# Reading a nanobody interface, replacement by replacement

An arginine stands among the hydrophobic side chains of a helix in our target, an OB-fold domain-containing protein from Listeria. What should a nanobody offer such a mixed surface?

Target sequence: MNLFLDGGAFSLYEYIKGTVTDISPEYIVIETGHIGYQIITGNPFSFSSLEGKETKVYLYQHVREDNISLFGFQTSEERYLFKKIAWRVWNWTEKCIGDYCCG

Starting nanobody: QVQLQESGGGLVQAGGSLRLSCAASGSVSKFYGMGWYRQAPGKQRELVAHSLMGMPTNYADSVKGRFTISRDNAKNTVYLQMNSLKPEDTAVYYCNAIGVDDYGDILDYWGQGTQVTVSS

Predicted starting complex, target first:
């Protein structure tokens, strides 16, 4: 498989398991294998009781020209919902705009 | 019934600023996303910025560094702070809100739009 010909398709991360080493207003850091991964979450402070402890977080990797972001979720159900909503928003189609629209 | 009401549009000189607001009302108590699209005359509606599940997740490349989205979940309100405005930002700006029904299907809600005109 030639990743360069697929327009930059990347391997998907299912989850990360490691130690919560930092909690900030928009993200947490999970360290595994001597690497700290910045993981964007809607509720970073819910991880306060887990700081210093091994934690498993489900991931969604979002790739843009100038950035790669990891979005993190405590359950696979939350990730699934996020993916559905993000896909709808990021891939909004012109068809609803061109008519009396979808209503 | 859900209703979205935009405000804050108007005429502004290039380099100026505007702050758009969109308040949601009606029977849906929770939105998983709120954000802004825009449509210039003769062009397709495009995503400007969106806030998904409490995260500001997407800005159009043309507005990065100039526009900031924020959200007040208690008021079901989303804001767009637009700085360093350019004539090419002239468009009707539409508020969008994303709900999910009991079957897991995505529900889109749209406002009527507010005109932003940037003069050179």
């Amino acid at each position: 498989m030639n990743l360069f010909l697929d327009g930059g398709a990347f391997s998907l991360y299912e989850y990360i398991k490691g130690t919560v080493t930092d909690i900030s207003p928009e993200y947490i850091v999970i360290e595994t294998g001597h690497i700290g991964y910045q993981i964007i979450t809607g509720n970073p402070f819910s991880f306060s009781s887990l700081e210093g402890k091994e934690t498993k977080v489900y991931l969604y990797q979002h790739v843009r020209e100038d950035n790669i972001s990891l979005f993190g979720f405590q359950t696979s159900e939350e990730r699934y919902l996020f993916k559905k909503i993000a896909w709808r928003v990021w891939n909004w189609t012109e068809k609803c705009i061109g008519d009396y629209c979808c209503g | 019934q859900v209703q979205l009401q935009e405000s804050g549009g108007g005429l502004v000189q290039a380099g100026g600023s505007l702050r758009l607001s969109c308040a949601a009302s009606g029977s849906v108590s929770k939105f998983y996303g709120m954000g802004w699209y825009r449509q210039a005359p003769g062009k397709q509606r495009e995503l400007v910025a969106h806030s998904l599940m409490g995260m500001p997740t997407n800005y159009a490349d043309s507005v990065k560094g100039r526009f900031t989205i924020s959200r007040d979940n208690a008021k079901n309100t989303v804001y767009l702070q637009m700085n360093s405005l350019k004539p090419e930002d002239t468009a009707v700006y539409y508020c969008n809100a994303i709900g999910v029904d009991d079957y897991g299907d995505i529900l889109d809600y749209w406002g009527q739009g507010t005109q932003v005109t940037v003069s050179s």

All structures here are predicted, and every verdict on binding is computed from them, not measured. Numbering runs sequentially along each chain, following no antibody scheme. Replacements are always in the binder, and each mutant is built on and compared with the reference, the best design so far.

## N58D, I98M and D108E

In CDR2, N58 rests on target W90. In CDR3, I98 touches target I85 and V89, and D108 pairs with that arginine, R88. What happens with a new acid and two longer side chains?

Prediction: The ranking hardly moves, and the reference stays. D58 forms a salt bridge with target R64, M98 reaches R88, and E108 adds a hydrogen bond to W92. Packing lost elsewhere may offset these gains.

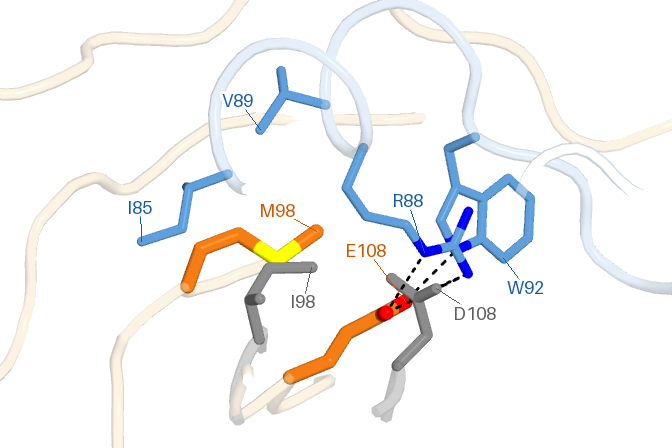
I98M and D108E beside target I85, R88, V89 and W92, with old side chains gray, new ones orange and target residues blue. Here and below, any dashes link polar atoms that lie close in one sampled model; only those that persist from model to model count as bonds in the text.

## M53E and D108L

M53 lies against target F82, while D108 bridges to target R88. Can these positions trade hydrophobic and acidic character?

Prediction: The mutant ranks far worse, with no reliable placement on the target. A charge beside phenylalanine or the loss of arginine's partner could be responsible.

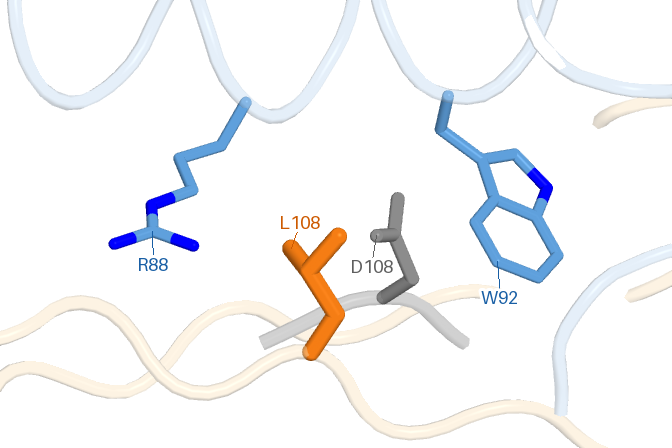
D108L near target R88 and W92.

## G104Y and I106V

The backbone of G104 hydrogen-bonds to target K84, and I106 touches target K84, I85 and R88. What comes of adding a ring and trimming its neighbor?

Prediction: The pair is predicted to improve binding, and this mutant becomes the reference. Y104 keeps the backbone bond, hydrogen-bonds to target E77 and lies against E77 and L81, while V106 loses I85. Tyrosine's reach plausibly helps, though neither replacement is tested alone.

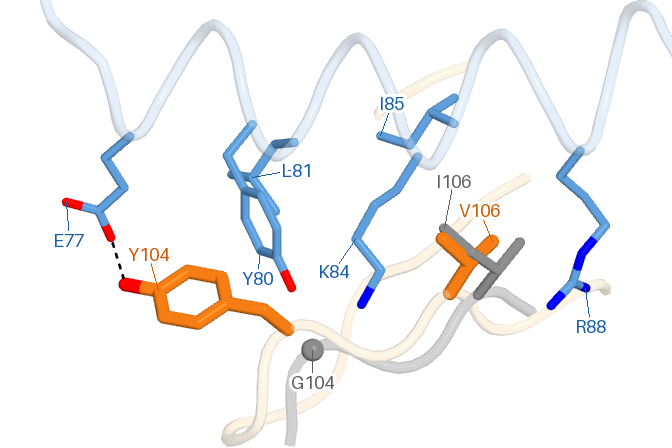
G104Y and I106V with target E77, Y80, L81, K84, I85 and R88.

## M55I and I98M

M55 nestles among target I40, T41, G42, F71, F73 and F82, and I98 covers target I85 and V89. Are methionine and isoleucine interchangeable here?

Prediction: By the score, the exchange is inferior. M98 adds target R88, but I55 loses I40, F73 and F82. A shorter, branched side chain probably fills that hydrophobic patch less well.

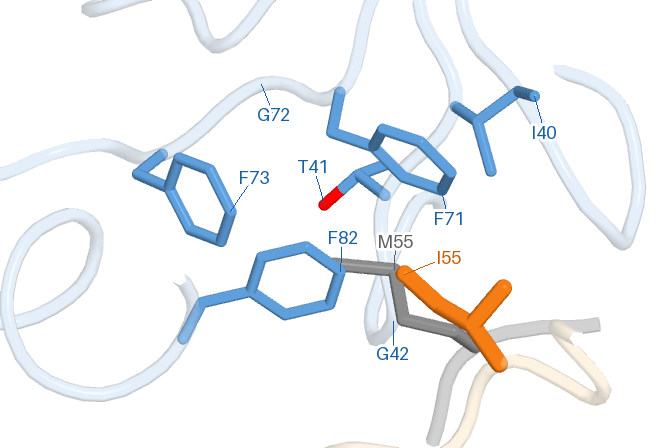
M55I amid target I40, T41, G42, F71, F73 and F82.

## M53W and N58Q

M53 contacts target F82, whereas N58 now only grazes target R64 and W90. How do larger side chains fare?

Prediction: They are expected to impair binding severely. No dependable pose emerges, so crowding by the bulky tryptophan is only a guess.

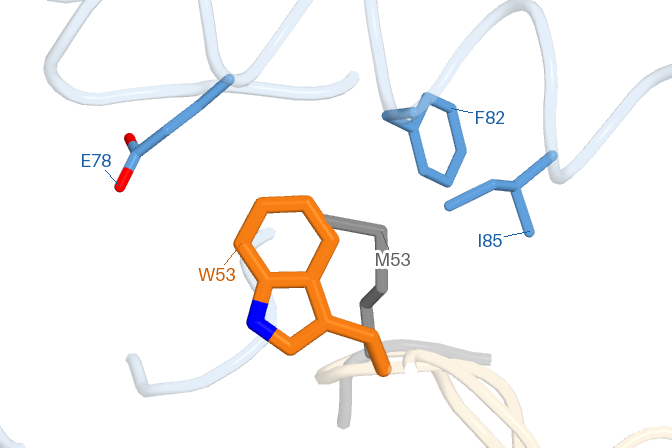
M53W near target E78, F82 and I85.

## G33N, I98M and G99T

Neither G33, in CDR1, nor G99 has a steady partner, and I98 sits on target I85 and V89. What if methionine arrives as both glycines gain side chains?

Prediction: This mutant ranks better, and all three replacements carry forward. M98 adds target R88, N33 brushes I85 and V89, and T99 makes no lasting contact. Since I98M also appears in earlier mutants that bring no gain, the glycine replacements may matter, perhaps by steadying the loops.

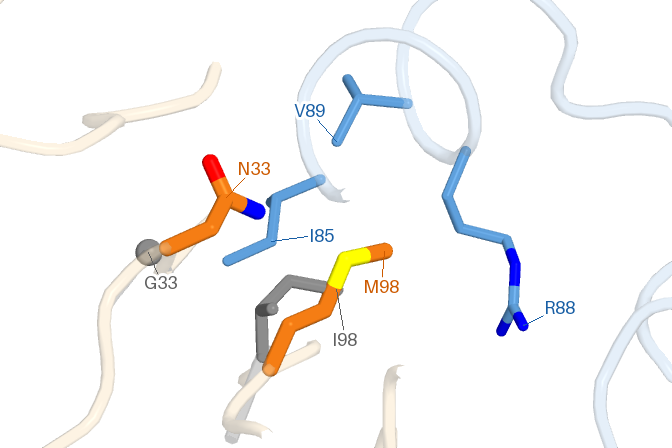
I98M and G33N with target I85, R88 and V89.

## L52R and V106L

L52 lies on target F82, I85 and A86, and V106 on target K84, I85 and R88. Do arginine and leucine suit these places?

Prediction: The result is far inferior by the score, and the complex cannot be modelled with confidence. The likelier cause is arginine's charge on a hydrophobic face.

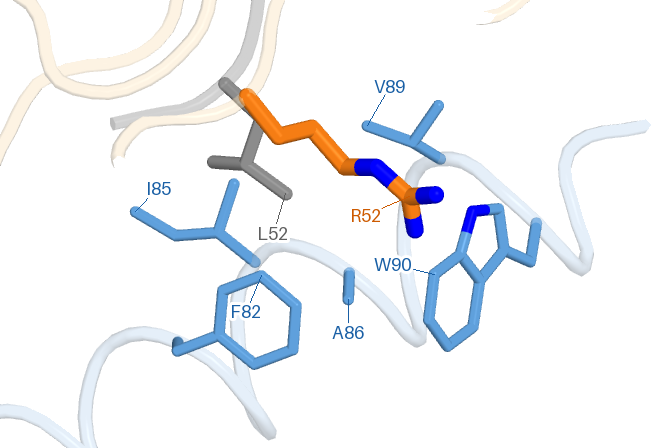
L52R, laid onto the earlier design's pose, with target F82, I85, A86, V89 and W90.

## V100A and D108E

V100 touches target L81, and D108 pairs with target R88. What follows from shortening one and lengthening the other?

Prediction: It ranks far worse. A100 still touches target L81 and E108 still pairs with R88, although binder Y104 loses its hydrogen bond to E77. The contacts do not explain so large a drop.

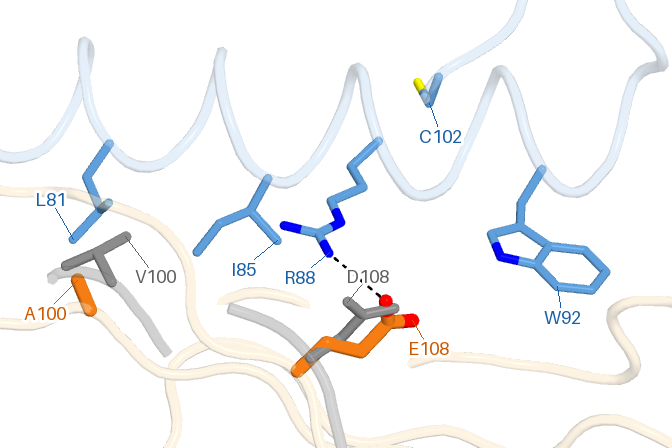
V100A and D108E with target L81, I85, R88 and W92.

## N58R and Y104S

N58 skims target R64. Y104 lies against target E77 and Y80, hydrogen-bonding to E77 and, through its backbone, to K84. What does moving bulk from CDR3 to CDR2 do?

Prediction: It is predicted to impair binding. R58 engages target V89 and W90, but S104 loses E77 and the pose shifts. Tyrosine may help hold the binder in register.

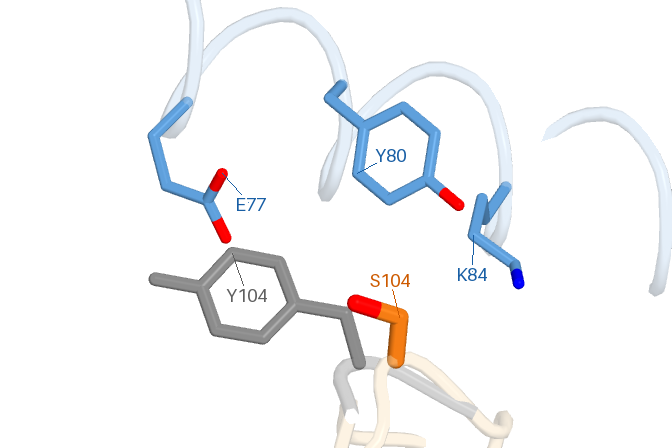
Y104S beside target E77, Y80 and K84.

## P56L and N58E

P56 contacts target E26 and I40, while N58 scarcely reaches target R64. How does CDR2 respond to a leucine and a glutamate?

Prediction: Superior by the score, this mutant becomes the reference. L56 settles against target F71, F82 and W90, and E58 touches and hydrogen-bonds to W90. Both could contribute, since leucine suits aromatic surfaces and a carboxylate can accept tryptophan's hydrogen bond.

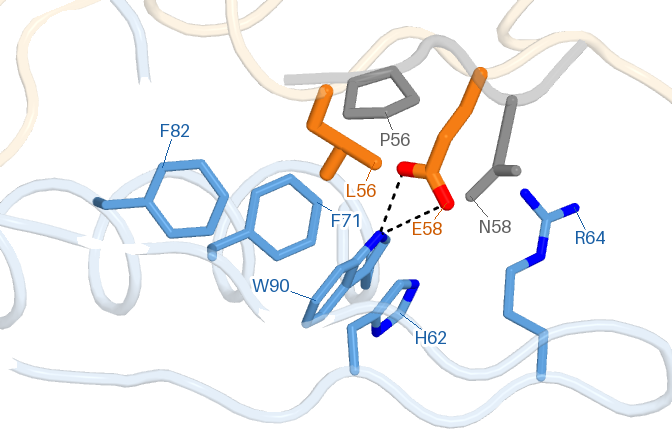
P56L and N58E, the old binder laid onto the new pose, with target H62, R64, F71, F82 and W90.

## Y32L and V100A

Y32 and V100 both cover target L81 and I85. Does their size matter?

Prediction: The ranking is about level, so the reference stands. L32 keeps both partners and A100 keeps target L81, suggesting that smaller hydrophobic groups can serve here.

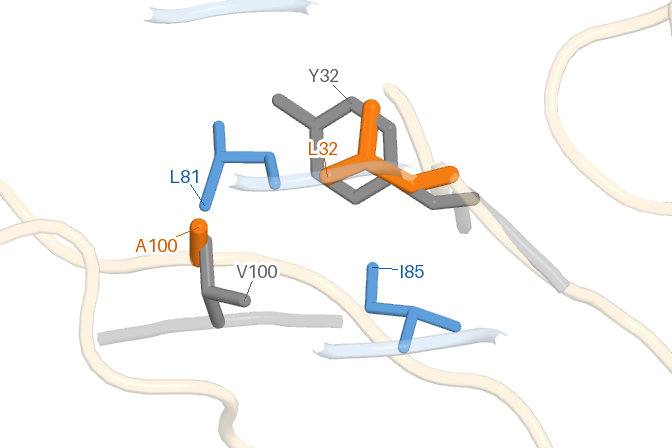
Y32L and V100A against target L81 and I85.

## E58N and M98E

E58 hydrogen-bonds to target W90, and M98 lies across target R88 and V89. What if the acid moves from position 58 to 98?

Prediction: Modelled binding is greatly impaired. E98 gains a salt bridge with target R88 but gives up methionine's packing, and N58 only grazes W90. The charge pair apparently cannot repay those losses.

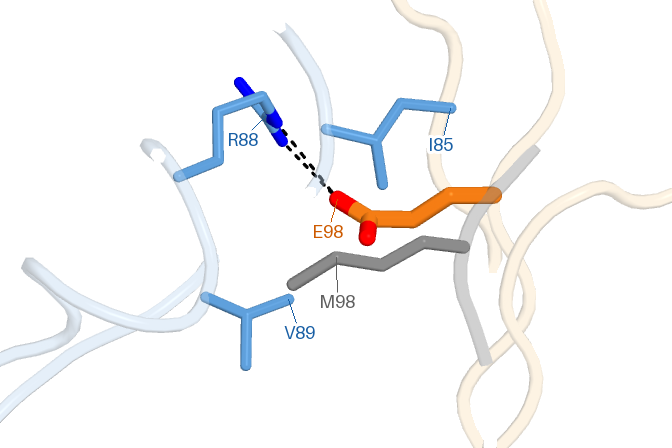
M98E with target I85, R88 and V89.

## Y32F, D105E and V106D

Y32 covers target L81 and I85, and D105 pairs with target K84. V106 touches target I85 and R88, with a backbone bond to the latter. What do a lost hydroxyl and a more acidic CDR3 bring?

Prediction: Little changes in rank, and nothing is carried forward. F32 keeps tyrosine's packing. E105 lets go of target K84 while D106 bridges to K84 and R88, possibly an even trade.

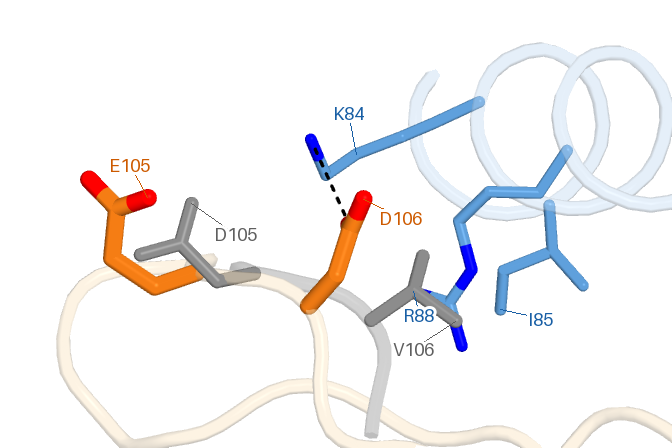
V106D and D105E near target K84, I85 and R88.

## L52M, E58W and V106D

On the target, L52 meets F82, I85 and A86, E58 meets W90, and V106 meets I85 and R88. How does that same aspartate fare alongside a remodelled CDR2?

Prediction: The mutant ranks far worse and has no trustworthy pose. Because V106D is tolerated in the previous mutant, suspicion falls on the CDR2 replacements, which may fit poorly.

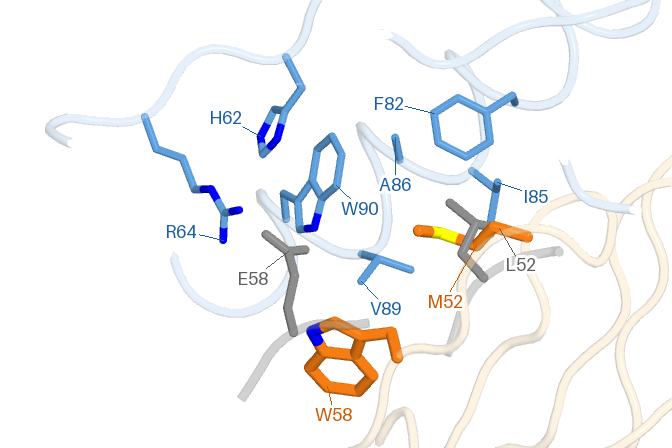
L52M and E58W with target R64, F82, I85, A86, V89 and W90.

## Y32L and D108E

Y32 rests on target L81 and I85, and D108 bridges to target R88. What do these familiar replacements do together?

Prediction: Computed binding is essentially unchanged, and the reference stays. L32 and E108 preserve those contacts, which probably explains the tie. An added hydrogen bond from E108 to target W92 brings no evident gain.

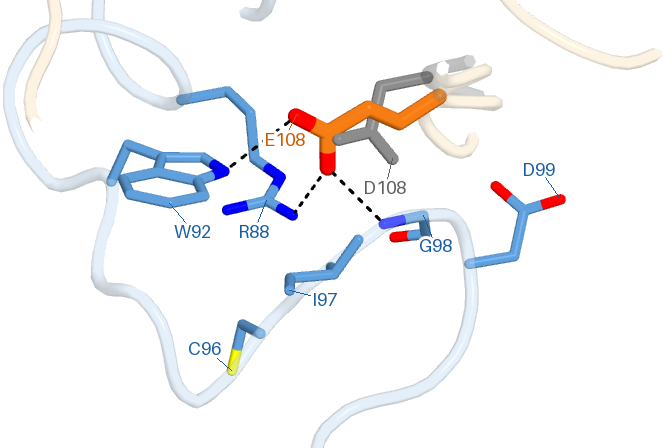
D108E near target R88, W92 and I97.

## Y32R, N33L and V106I

All three positions touch target I85, with Y32 also on target L81 and V106 on target R88. Does this surface suit an arginine and two hydrophobic replacements?

Prediction: The combination ranks worse. R32 pairs with target E78 but leaves L81. L33 adds target V89, and I106 adds K84 but loses the backbone bond to R88. The lost packing and bond may outweigh the additions.

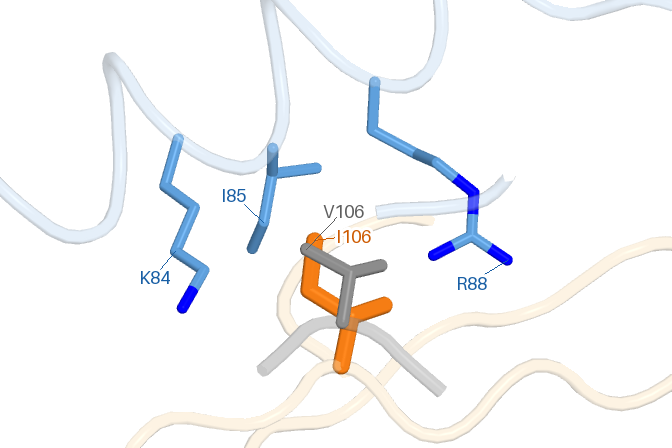
V106I beside target K84, I85 and R88.

## L56P and Y103F

L56 lies against target F71, F82 and W90, while Y103 has no steady partner. What if proline returns and the tyrosine sheds its hydroxyl?

Prediction: This mutant is inferior by the score. P56 goes back to target E26 and I40, and binder E58 loses its packing on W90. With F103 still making no steady contact, losing leucine is the likelier cause.

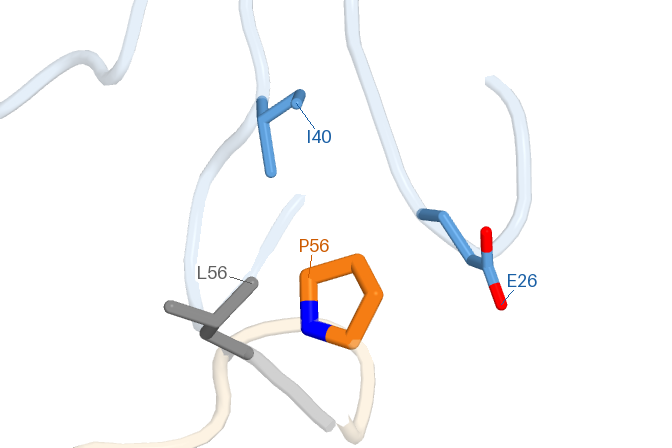
L56P, the old binder laid onto the new pose, with target E26 and I40.

## What does this target want?

The best design overall is the reference that emerges from P56L and N58E, which also carries G33N, I98M, G99T, G104Y and I106V. It ranks far better than the start, and its predicted interface is moderately confident.

Final nanobody: QVQLQESGGGLVQAGGSLRLSCAASGSVSKFYNMGWYRQAPGKQRELVAHSLMGMLTEYADSVKGRFTISRDNAKNTVYLQMNSLKPEDTAVYYCNAMTVDDYYDVLDYWGQGTQVTVSS

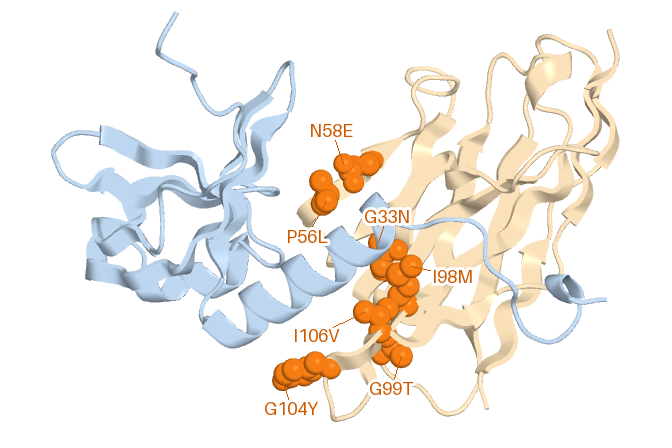
The whole final complex, target pale blue and binder pale orange, with side chains that differ from the start as orange spheres.

The predictions favor a hydrophobic CDR2, with L52, M53, M55 and L56 gathered around target F82 and E58 hydrogen-bonding to target W90. In CDR3 they favor methionine at 98 across target R88 and V89, tyrosine at 104 reaching target E77, and acids facing target K84 and R88. Binder position 32 accepts tyrosine, phenylalanine or leucine over target L81 and I85.

They disfavor mutants that put charge at binder positions 32, 52, 53 or 98, tryptophan at 53 or 58, or shorter side chains at 55, 56 or 104. These replacements all come in combinations, so each preference is an inference, but the pattern favors keeping hydrophobic packing over trading it for a salt bridge.